The target is a bacterial aspartyl protease.

Target sequence: MRIYKVQRIGGLMIVKAYLKGPEAIAYPKLLIDTGSTYTIIAQEILESIGCSPALAEERKRIVTASGYEMLPVVKVQRFSCLGCSVENGHVLAHTFPFGTYVDGLLGMDFLQRFLIDIRPFSGEVILRCETGKKKN

Starting nanobody sequence: EVQLVESGGGLVQTGDSLRLSCAASGSISSFNFAAWFRQAPGKQRELVARVSRKGRQYYADFAKVRFTISRDTAKQTVYLQMSSLRPEDTAVYYCAVFLESKLYWGQGTQVTVSS

The predicted pose of the binder on its target:
Amino acid sequence: MRIYKVQRIGGLMIVKAYLKGPEAIAYPKLLIDTGSTYTIIAQEILESIGCSPALAEERKRIVTASGYEMLPVVKVQRFSCLGCSVENGHVLAHTFPFGTYVDGLLGMDFLQRFLIDIRPFSGEVILRCETGKKKN
Amino acid sequence: EVQLVESGGGLVQTGDSLRLSCAASGSISSFNFAAWFRQAPGKQRELVARVSRKGRQYYADFAKVRFTISRDTAKQTVYLQMSSLRPEDTAVYYCAVFLESKLYWGQGTQVTVSS
Repeated sequence: MRIYKVQRIGGLMIVKAYLKGPEAIAYPKLLIDTGSTYTIIAQEILESIGCSPALAEERKRIVTASGYEMLPVVKVQRFSCLGCSVENGHVLAHTFPFGTYVDGLLGMDFLQRFLIDIRPFSGEVILRCETGKKKN
Repeated sequence: EVQLVESGGGLVQTGDSLRLSCAASGSISSFNFAAWFRQAPGKQRELVARVSRKGRQYYADFAKVRFTISRDTAKQTVYLQMSSLRPEDTAVYYCAVFLESKLYWGQGTQVTVSS
């Protein structure tokens, strides 16, 4: 296992990811969110790397405070975060309000590959990737 | 930091044409992309059109025939030429650029299409 420490910023646990599309590479800031089933990326980030949500052939339901929404499933060439990489990965696209600090949510579809130790008293989260599964 | 200023919005009639301009504070040829988004009252923001650094263009379905995105690198400006405007095109139109892993937004310009 590899151990990665992230630090709380104003009560949020934020990590930088690597996201590759046909046109460009982005480094979105993602909120670590164990309450989200799916990894969700701002639609504008996905458009900027050439991954259009309008071309999605599949949608997935997410639950919100007001009910549910159907979000497009967007294919990306590579998604890397916390020392783990996924080739030909899938993320959901959504619109975040202007002024939102993060560019998306890192959800359980990605996080489930880690052992997660949440330490609210110290404001730390410790994540451990399965040993030998993903390397550079 | 990149600053963007949209202009060219206004009140027009169904069937009219309008050209939106987005003046940038930096070289627009260095952006990973430039784009126009729009948001109508009570709706989510949606892509209208985008152009990559290499000049590849993409349009939302509603825009494919009626709208054209372009760049003028001499003027550091991104344009949206809109024709055959309809009441459903009424929205605030936002210019956006992507540089070094960050999106930059303009303040928006209102387009209102009366019937």

Every structure and binding outcome described here is a computed prediction, with nothing measured.

## Trial 1: Positions 50 and 52

With residues numbered sequentially along each chain, what does R50N+S52T in the binder's CDR2 loop do?

Prediction: The pair is deleterious. Binder Arg50 lies against target Glu47 and forms a salt bridge with it, whereas the shorter, neutral asparagine hardly reaches that helix residue. Binder position 52 only grazes target Glu23 as either serine or threonine. Binder Tyr58 also loses its contacts with target Ser52 and Leu55. The missing charge pair is a likely cause, though neither swap is tested alone. The starting design remains the running best.

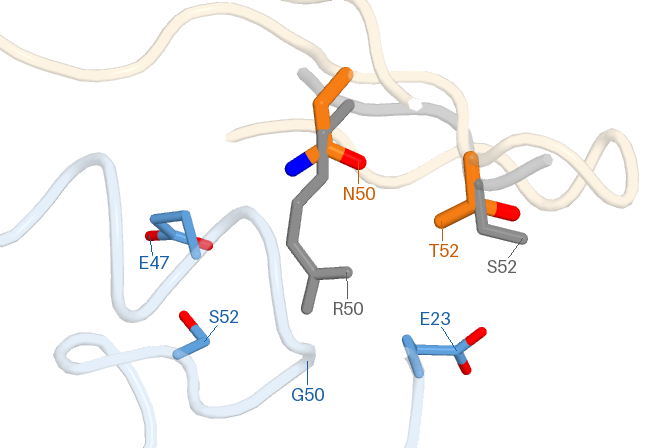
R50N+S52T is shown with old side chains in gray, new ones in orange, and target Glu23, Glu47, Gly50 and Ser52 in blue. Dashes in these pictures mark polar contacts in a single prediction; only those that persist from model to model count as bonds in the text.

## Trial 2: Positions 33 and 98

What happens when F33R+F98G replaces a phenylalanine in each of CDR1 and CDR3?

Prediction: Computed affinity falls sharply. In the running best, binder Phe33 rests on target Glu47 and Ser48, and binder Phe98 on target Ala26 and Ser48. The variant cannot be placed reliably on the target, so its contacts are unknown. Removing both rings probably takes away too much packing surface.

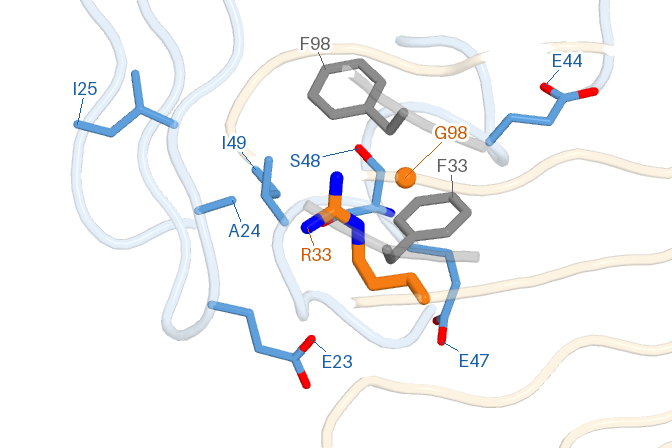
F33R+F98G appears with nearby target residues, including Ala24, Glu47 and Ser48.

## Trial 3: Positions 50 and 52

How does the design respond to R50E+S52N in CDR2?

Prediction: The swaps are strongly deleterious, and no dependable binding arrangement emerges. Glutamate puts a negative charge where binder Arg50 pairs with target Glu47, plausibly turning attraction into repulsion. Binder Ser52 has only a glancing contact with target Glu23 to lose, which makes the charge reversal the likelier cause.

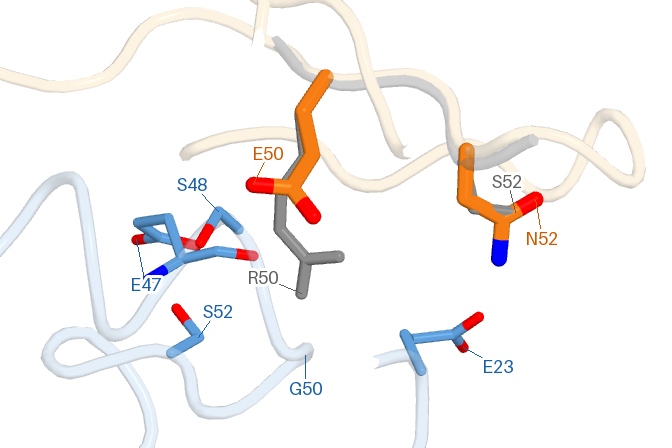
R50E+S52N is overlaid on the earlier design's pose, near target Glu23, Glu47 and Ser52.

## Trial 4: Positions 50 and 98

What follows from placing small polar residues in CDR2 and CDR3 with R50S+F98N?

Prediction: Modelled affinity falls. Binder Ser50 makes no lasting contact, so the salt bridge to target Glu47 is gone, while binder Asn98 keeps target Ser48 but loses Ala26. Elsewhere, binder Arg45 loses its backbone hydrogen bond to target Gln43, and binder Tyr58 trades target Ser52 for Ala54. Either swap could contribute to these losses.

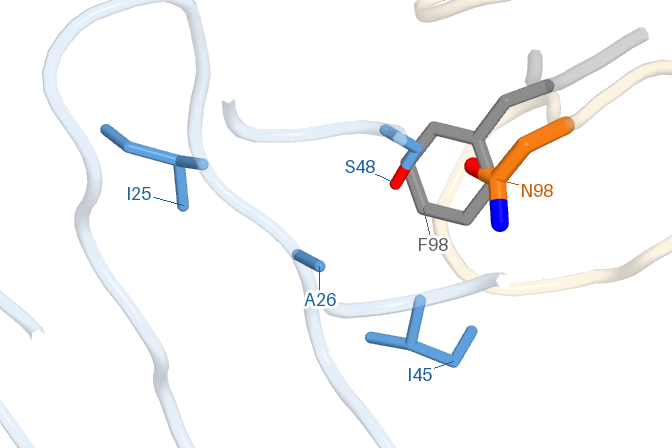
The F98N swap is shown beside target Ile25, Ala26, Ile45 and Ser48.

## Trial 5: Positions 52 and 58

What is the effect of S52D+Y58F, both in CDR2?

Prediction: This combination is deleterious. Binder Asp52 brings a negative charge close to target Glu23. Binder Phe58 lacks the tyrosine hydroxyl and loses both the hydrogen bond and the packing with target Ser52, lying against target Ala54 and Leu55. Repulsion, the lost contact or both may be responsible.

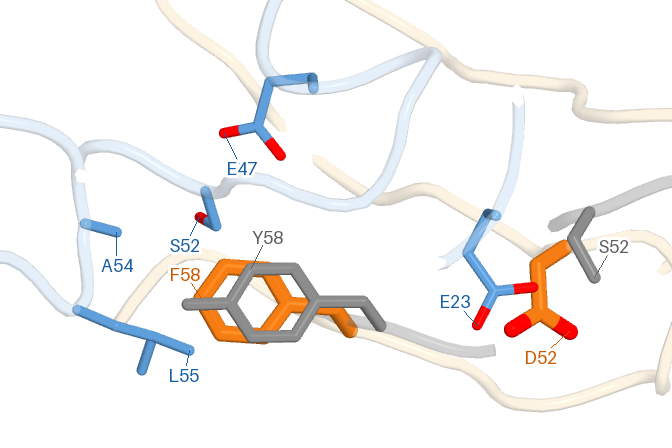
S52D+Y58F is drawn with target Glu23, Ser52, Ala54 and Leu55.

## Trial 6: Position 98

How does the single CDR3 swap F98L fare?

Prediction: Computed affinity rises substantially. Binder Leu98 still sits against target Ser48 but gives up the ring's contact with Ala26. Meanwhile, binder Arg50 gains packing against target Gly50 and a hydrogen bond to target Ser52, as binder Tyr58 loses its own bond to that serine. A smaller hydrophobic side chain may let the binder settle more favorably around the target helix. F98L is carried forward in the new running best.

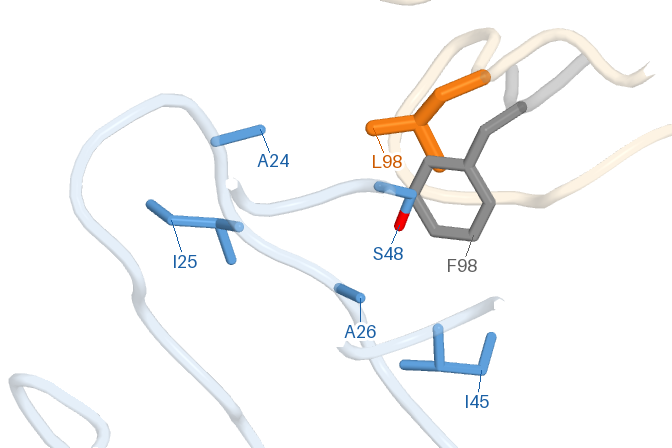
F98L is shown among target Ala24, Ile25, Ala26, Ile45 and Ser48.

## Trial 7: Position 103

What does L103Q, further along CDR3, do to the running best?

Prediction: It is strongly deleterious. Binder Leu103 nestles against Glu44 and Ile45 on the target helix, and with glutamine there the complex has no well-defined arrangement. Because this swap stands alone, the loss belongs to position 103. A polar amide is probably a poor partner for isoleucine and the carbon stem of glutamate.

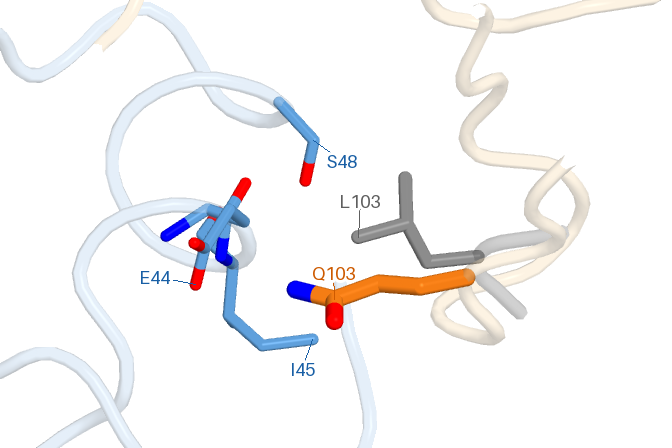
L103Q is superimposed on the earlier pose, beside target Glu44, Ile45 and Ser48.

## Trial 8: Position 50

What happens with R50V alone in CDR2?

Prediction: Expected affinity falls steeply. Binder Arg50 now touches target Glu47 and Gly50, forms a salt bridge with the former and hydrogen-bonds to target Ser52. The valine variant has no trustworthy placement. Short and nonpolar, valine can supply neither polar interaction, suggesting that this position relies on arginine's reach and charged tip.

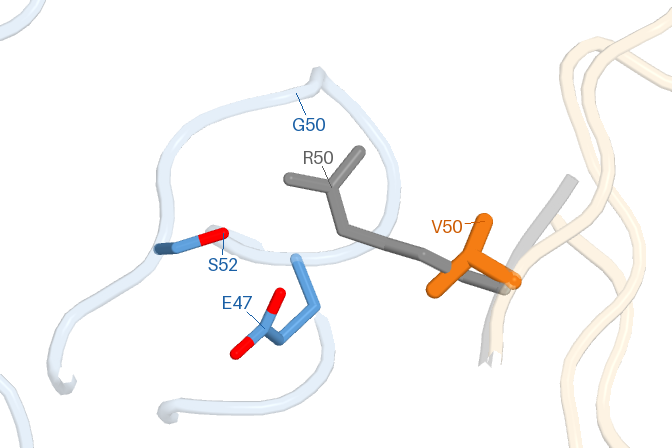
R50V is laid over the earlier pose, with target Glu47, Gly50 and Ser52.

## Trial 9: Positions 33 and 56

How does F33L+R56Y, spanning CDR1 and CDR2, compare with the running best?

Prediction: The pair is highly deleterious. It removes the ring of binder Phe33 from target Glu47 and Ser48, along with the charge that pairs binder Arg56 with target Glu23. The variant's position on the target is uncertain, and the cost of each swap cannot be separated.

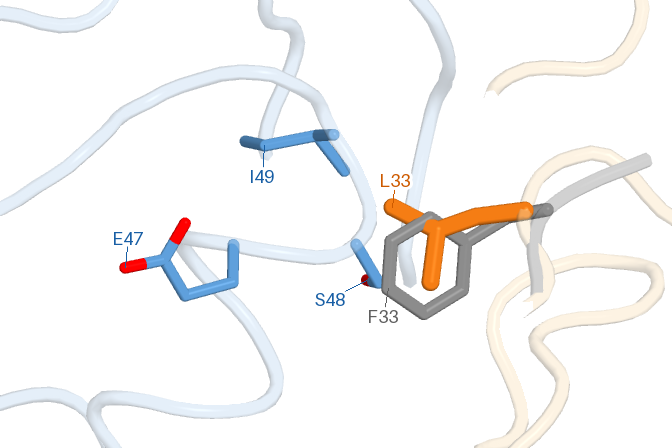
The F33L swap is overlaid on the earlier pose, near target Glu47, Ser48 and Ile49.

## Trial 10: Positions 52 and 98

What comes of S52D+L98I, in CDR2 and CDR3?

Prediction: Modelled affinity falls by a wide margin. In the running best, binder Ser52 touches and hydrogen-bonds to target Glu23, whereas aspartate sets a like charge beside it. That glutamate switches its salt bridge from binder Arg56 to Arg50. Packing is lost between binder Arg50 and target Gly50, and between binder Phe37 and target Glu47. Binder Ile98, branching closer to the backbone than leucine, only brushes target Ser48. Both repulsion and altered shape may contribute.

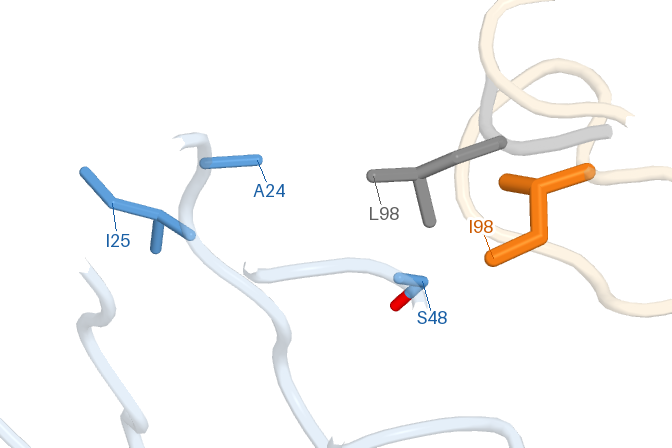
The L98I swap appears beside target Ala24, Ile25 and Ser48.

## Trial 11: Positions 56 and 98

What if R56N+L98K takes a positive charge from CDR2 and adds one to CDR3?

Prediction: The change is strongly deleterious, leaving no reliable model of the complex. Asparagine cannot reproduce the salt bridge from binder Arg56 to target Glu23, and lysine introduces a charge where binder Leu98 rests on target Ser48. One reading is that positive charge helps only where an acidic partner is within reach.

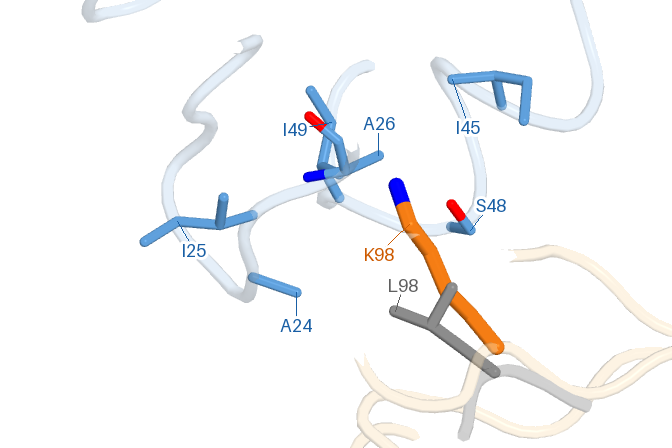
The L98K swap is placed on the earlier pose, among target residues including Ala26, Ile45 and Ser48.

## Trial 12: Positions 33 and 50

How does the binder respond to F33D+R50T, in CDR1 and CDR2?

Prediction: Computed affinity falls greatly. Binder Phe33 and Arg50 both contact target Glu47, so the swaps remove that residue's positive partner and replace a neighboring ring with an acid. This looks electrostatically unfavorable, although the variant's placement is too uncertain to show new contacts.

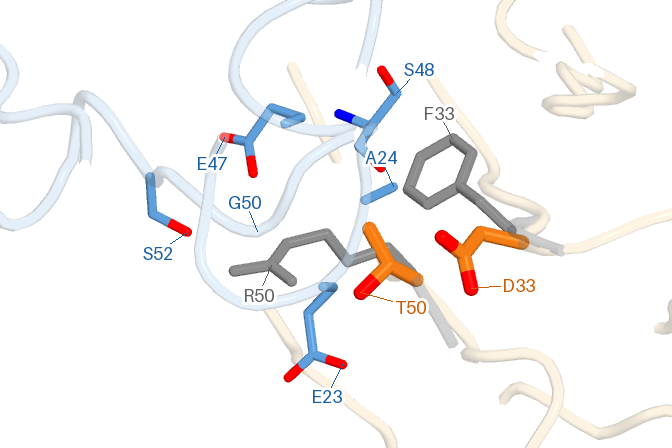
F33D+R50T is superimposed on the earlier pose, with target Glu47, Ser48, Gly50 and Ser52.

## Trial 13: Positions 58 and 103

What is the result of Y58T+L103E, in CDR2 and CDR3?

Prediction: The swaps are severely deleterious, with no clear binding arrangement. Threonine is probably too short to cover target Ser52 and Leu55 as binder Tyr58 does. Glutamate in place of binder Leu103 would face acidic Glu44 and nonpolar Ile45 on the target. That mismatch agrees with L103Q, though its share of the loss is unknown.

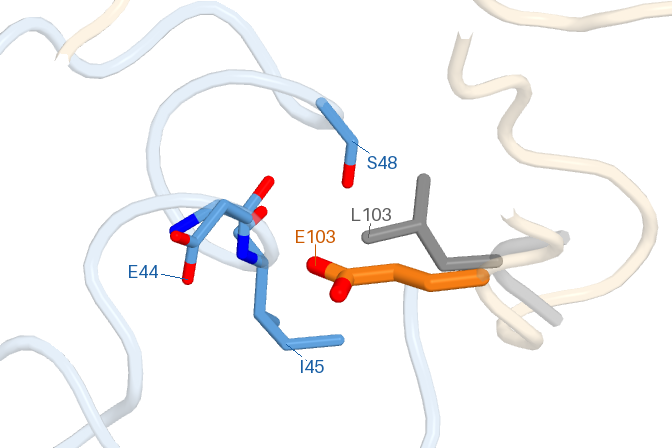
The L103E swap is laid over the earlier pose, beside target Glu44, Ile45 and Ser48.

## Trial 14: Positions 33 and 98

How does F33Y+L98N, in CDR1 and CDR3, turn out?

Prediction: Expected affinity falls sharply. Binder Tyr33 preserves the ring's contacts with target Glu47 and Ser48, but binder Asn98 scarcely meets the target serine that leucine lies against. This points toward poorer packing at position 98, without excluding a cost from the added tyrosine hydroxyl.

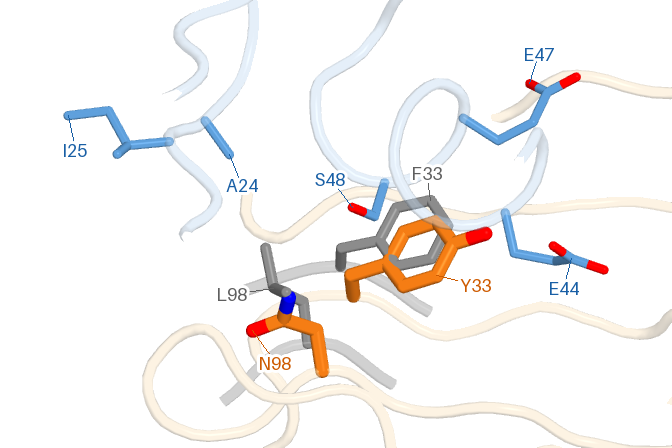
F33Y+L98N is drawn with target Ala24, Ile25, Glu44, Glu47 and Ser48.

## Trial 15: Positions 100 and 101

What do the adjacent CDR3 swaps E100R+S101G do?

Prediction: Together they are beneficial. Binder Glu100 has no persistent contact, and Arg100 only grazes target Tyr27. Binder Ser101 hydrogen-bonds to the backbone of target Ile25 and leans on Tyr27, whereas Gly101 forms a backbone-to-backbone hydrogen bond with that tyrosine. Glycine's small size and flexibility may let the main chains approach, and removing an acid may suit this acidic site, but neither effect is isolated. Both swaps join F98L in the running best.

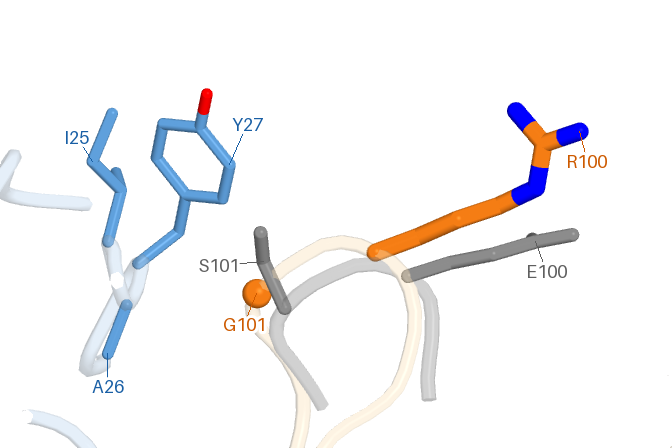
E100R+S101G is shown alongside target Ile25, Ala26 and Tyr27.

## Trial 16: Positions 52 and 102

What happens with S52N+K102R, in CDR2 and CDR3?

Prediction: The pair is neutral. Binder Asn52 retains serine's hydrogen bond and packing with target Glu23, whose salt bridge moves from binder Arg56 to Arg50. Binder Lys102 has no stable contact, while Arg102 approaches the like charge of target Lys29, and binder Tyr58 loses target Leu55. These shifts appear to be minor or to cancel out, and neither swap is kept.

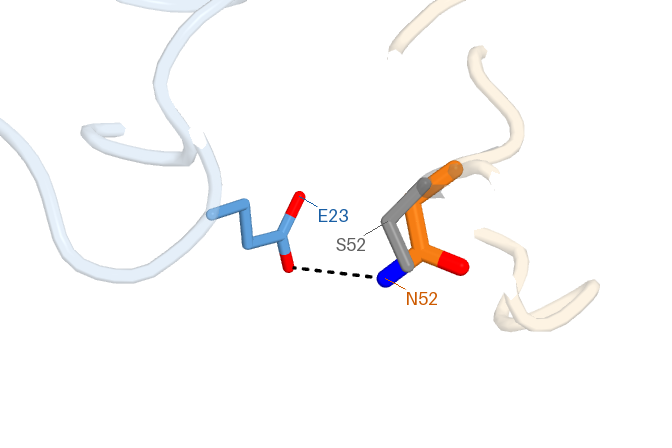
The S52N swap appears next to target Glu23.

## Trial 17: Positions 32 and 102

What is the effect of N32S+K102R, in CDR1 and CDR3?

Prediction: Modelled affinity is essentially unchanged. Binder position 32 just skims target Ala24 with either side chain, and position 102 makes no consistent contact before or after. Both seem peripheral enough to tolerate these mild swaps. The running best stays as it is.

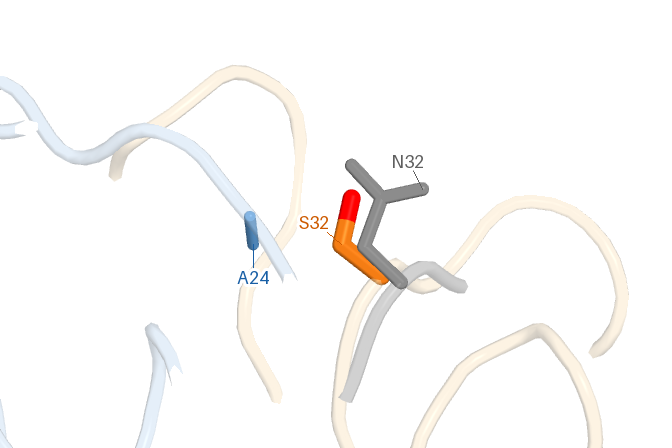
The N32S swap is shown near target Ala24.

## Trial 18: Positions 52 and 101

How does S52W+G101I, in CDR2 and CDR3, fare?

Prediction: It is strongly deleterious, and the binder cannot be positioned with confidence. Binder Ser52 hydrogen-bonds to target Glu23, and binder Gly101 to the backbone of target Tyr27. Bulky tryptophan could crowd the first contact, and branched isoleucine could obstruct the second. Either might account for the loss.

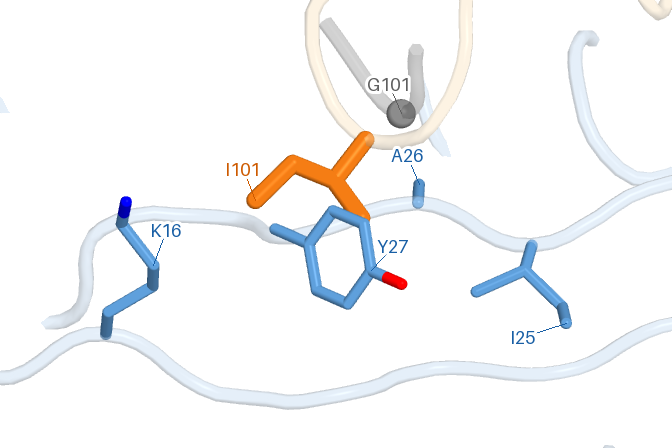
The G101I swap is overlaid on the earlier pose, with target Lys16, Ile25, Ala26 and Tyr27.

## What this target wants from a binder

The best design overall carries F98L+E100R+S101G, and its predicted affinity is far above that of the starting nanobody.

Final sequence: EVQLVESGGGLVQTGDSLRLSCAASGSISSFNFAAWFRQAPGKQRELVARVSRKGRQYYADFAKVRFTISRDTAKQTVYLQMSSLRPEDTAVYYCAVLLRGKLYWGQGTQVTVSS

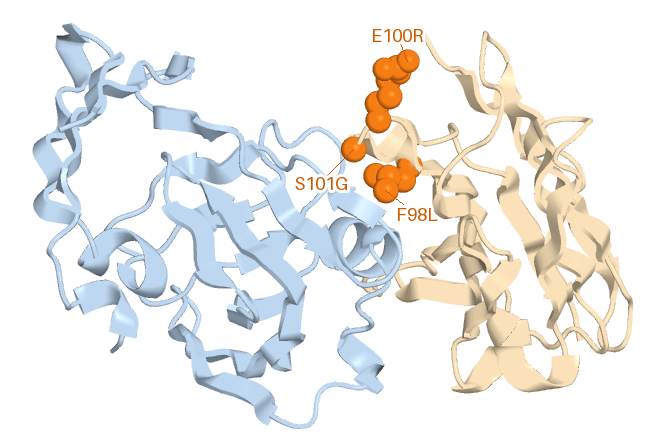
The whole final complex is shown with the target in pale blue, the binder in pale orange and side chains that differ from the start as orange spheres.

The predictions favor positive charges and hydrogen-bond donors facing the target's acids. Binder Arg50 pairs with target Glu47, while binder Arg56 and Ser52 engage target Glu23. Asparagine also appears acceptable at binder position 52.

Around the target helix, they favor hydrophobic packing: binder Phe33 on target Glu47 and Ser48, leucine rather than phenylalanine at binder position 98, and binder Leu103 on target Glu44 and Ile45. Binder Tyr58 covers target Ser52 and Leu55, and binder Gly101, favored together with Arg100, bonds to the backbone of target Tyr27.

The framework also carries much of the modelled interface, though no swap tests it. Binder Arg45 forms a salt bridge with target Glu44, binder Phe37 and Leu47 lie against target Glu47, and binder Arg45, Tyr94 and Trp105 gather around target Phe98.

The predictions argue most directly against losing binder Arg50 or making position 103 polar. With less certainty, because the swaps come in pairs, they also disfavor an acid at binder position 52, bulk at 52 or 101, loss of Phe33, Arg56 or Tyr58, and glycine, isoleucine or polar residues at 98.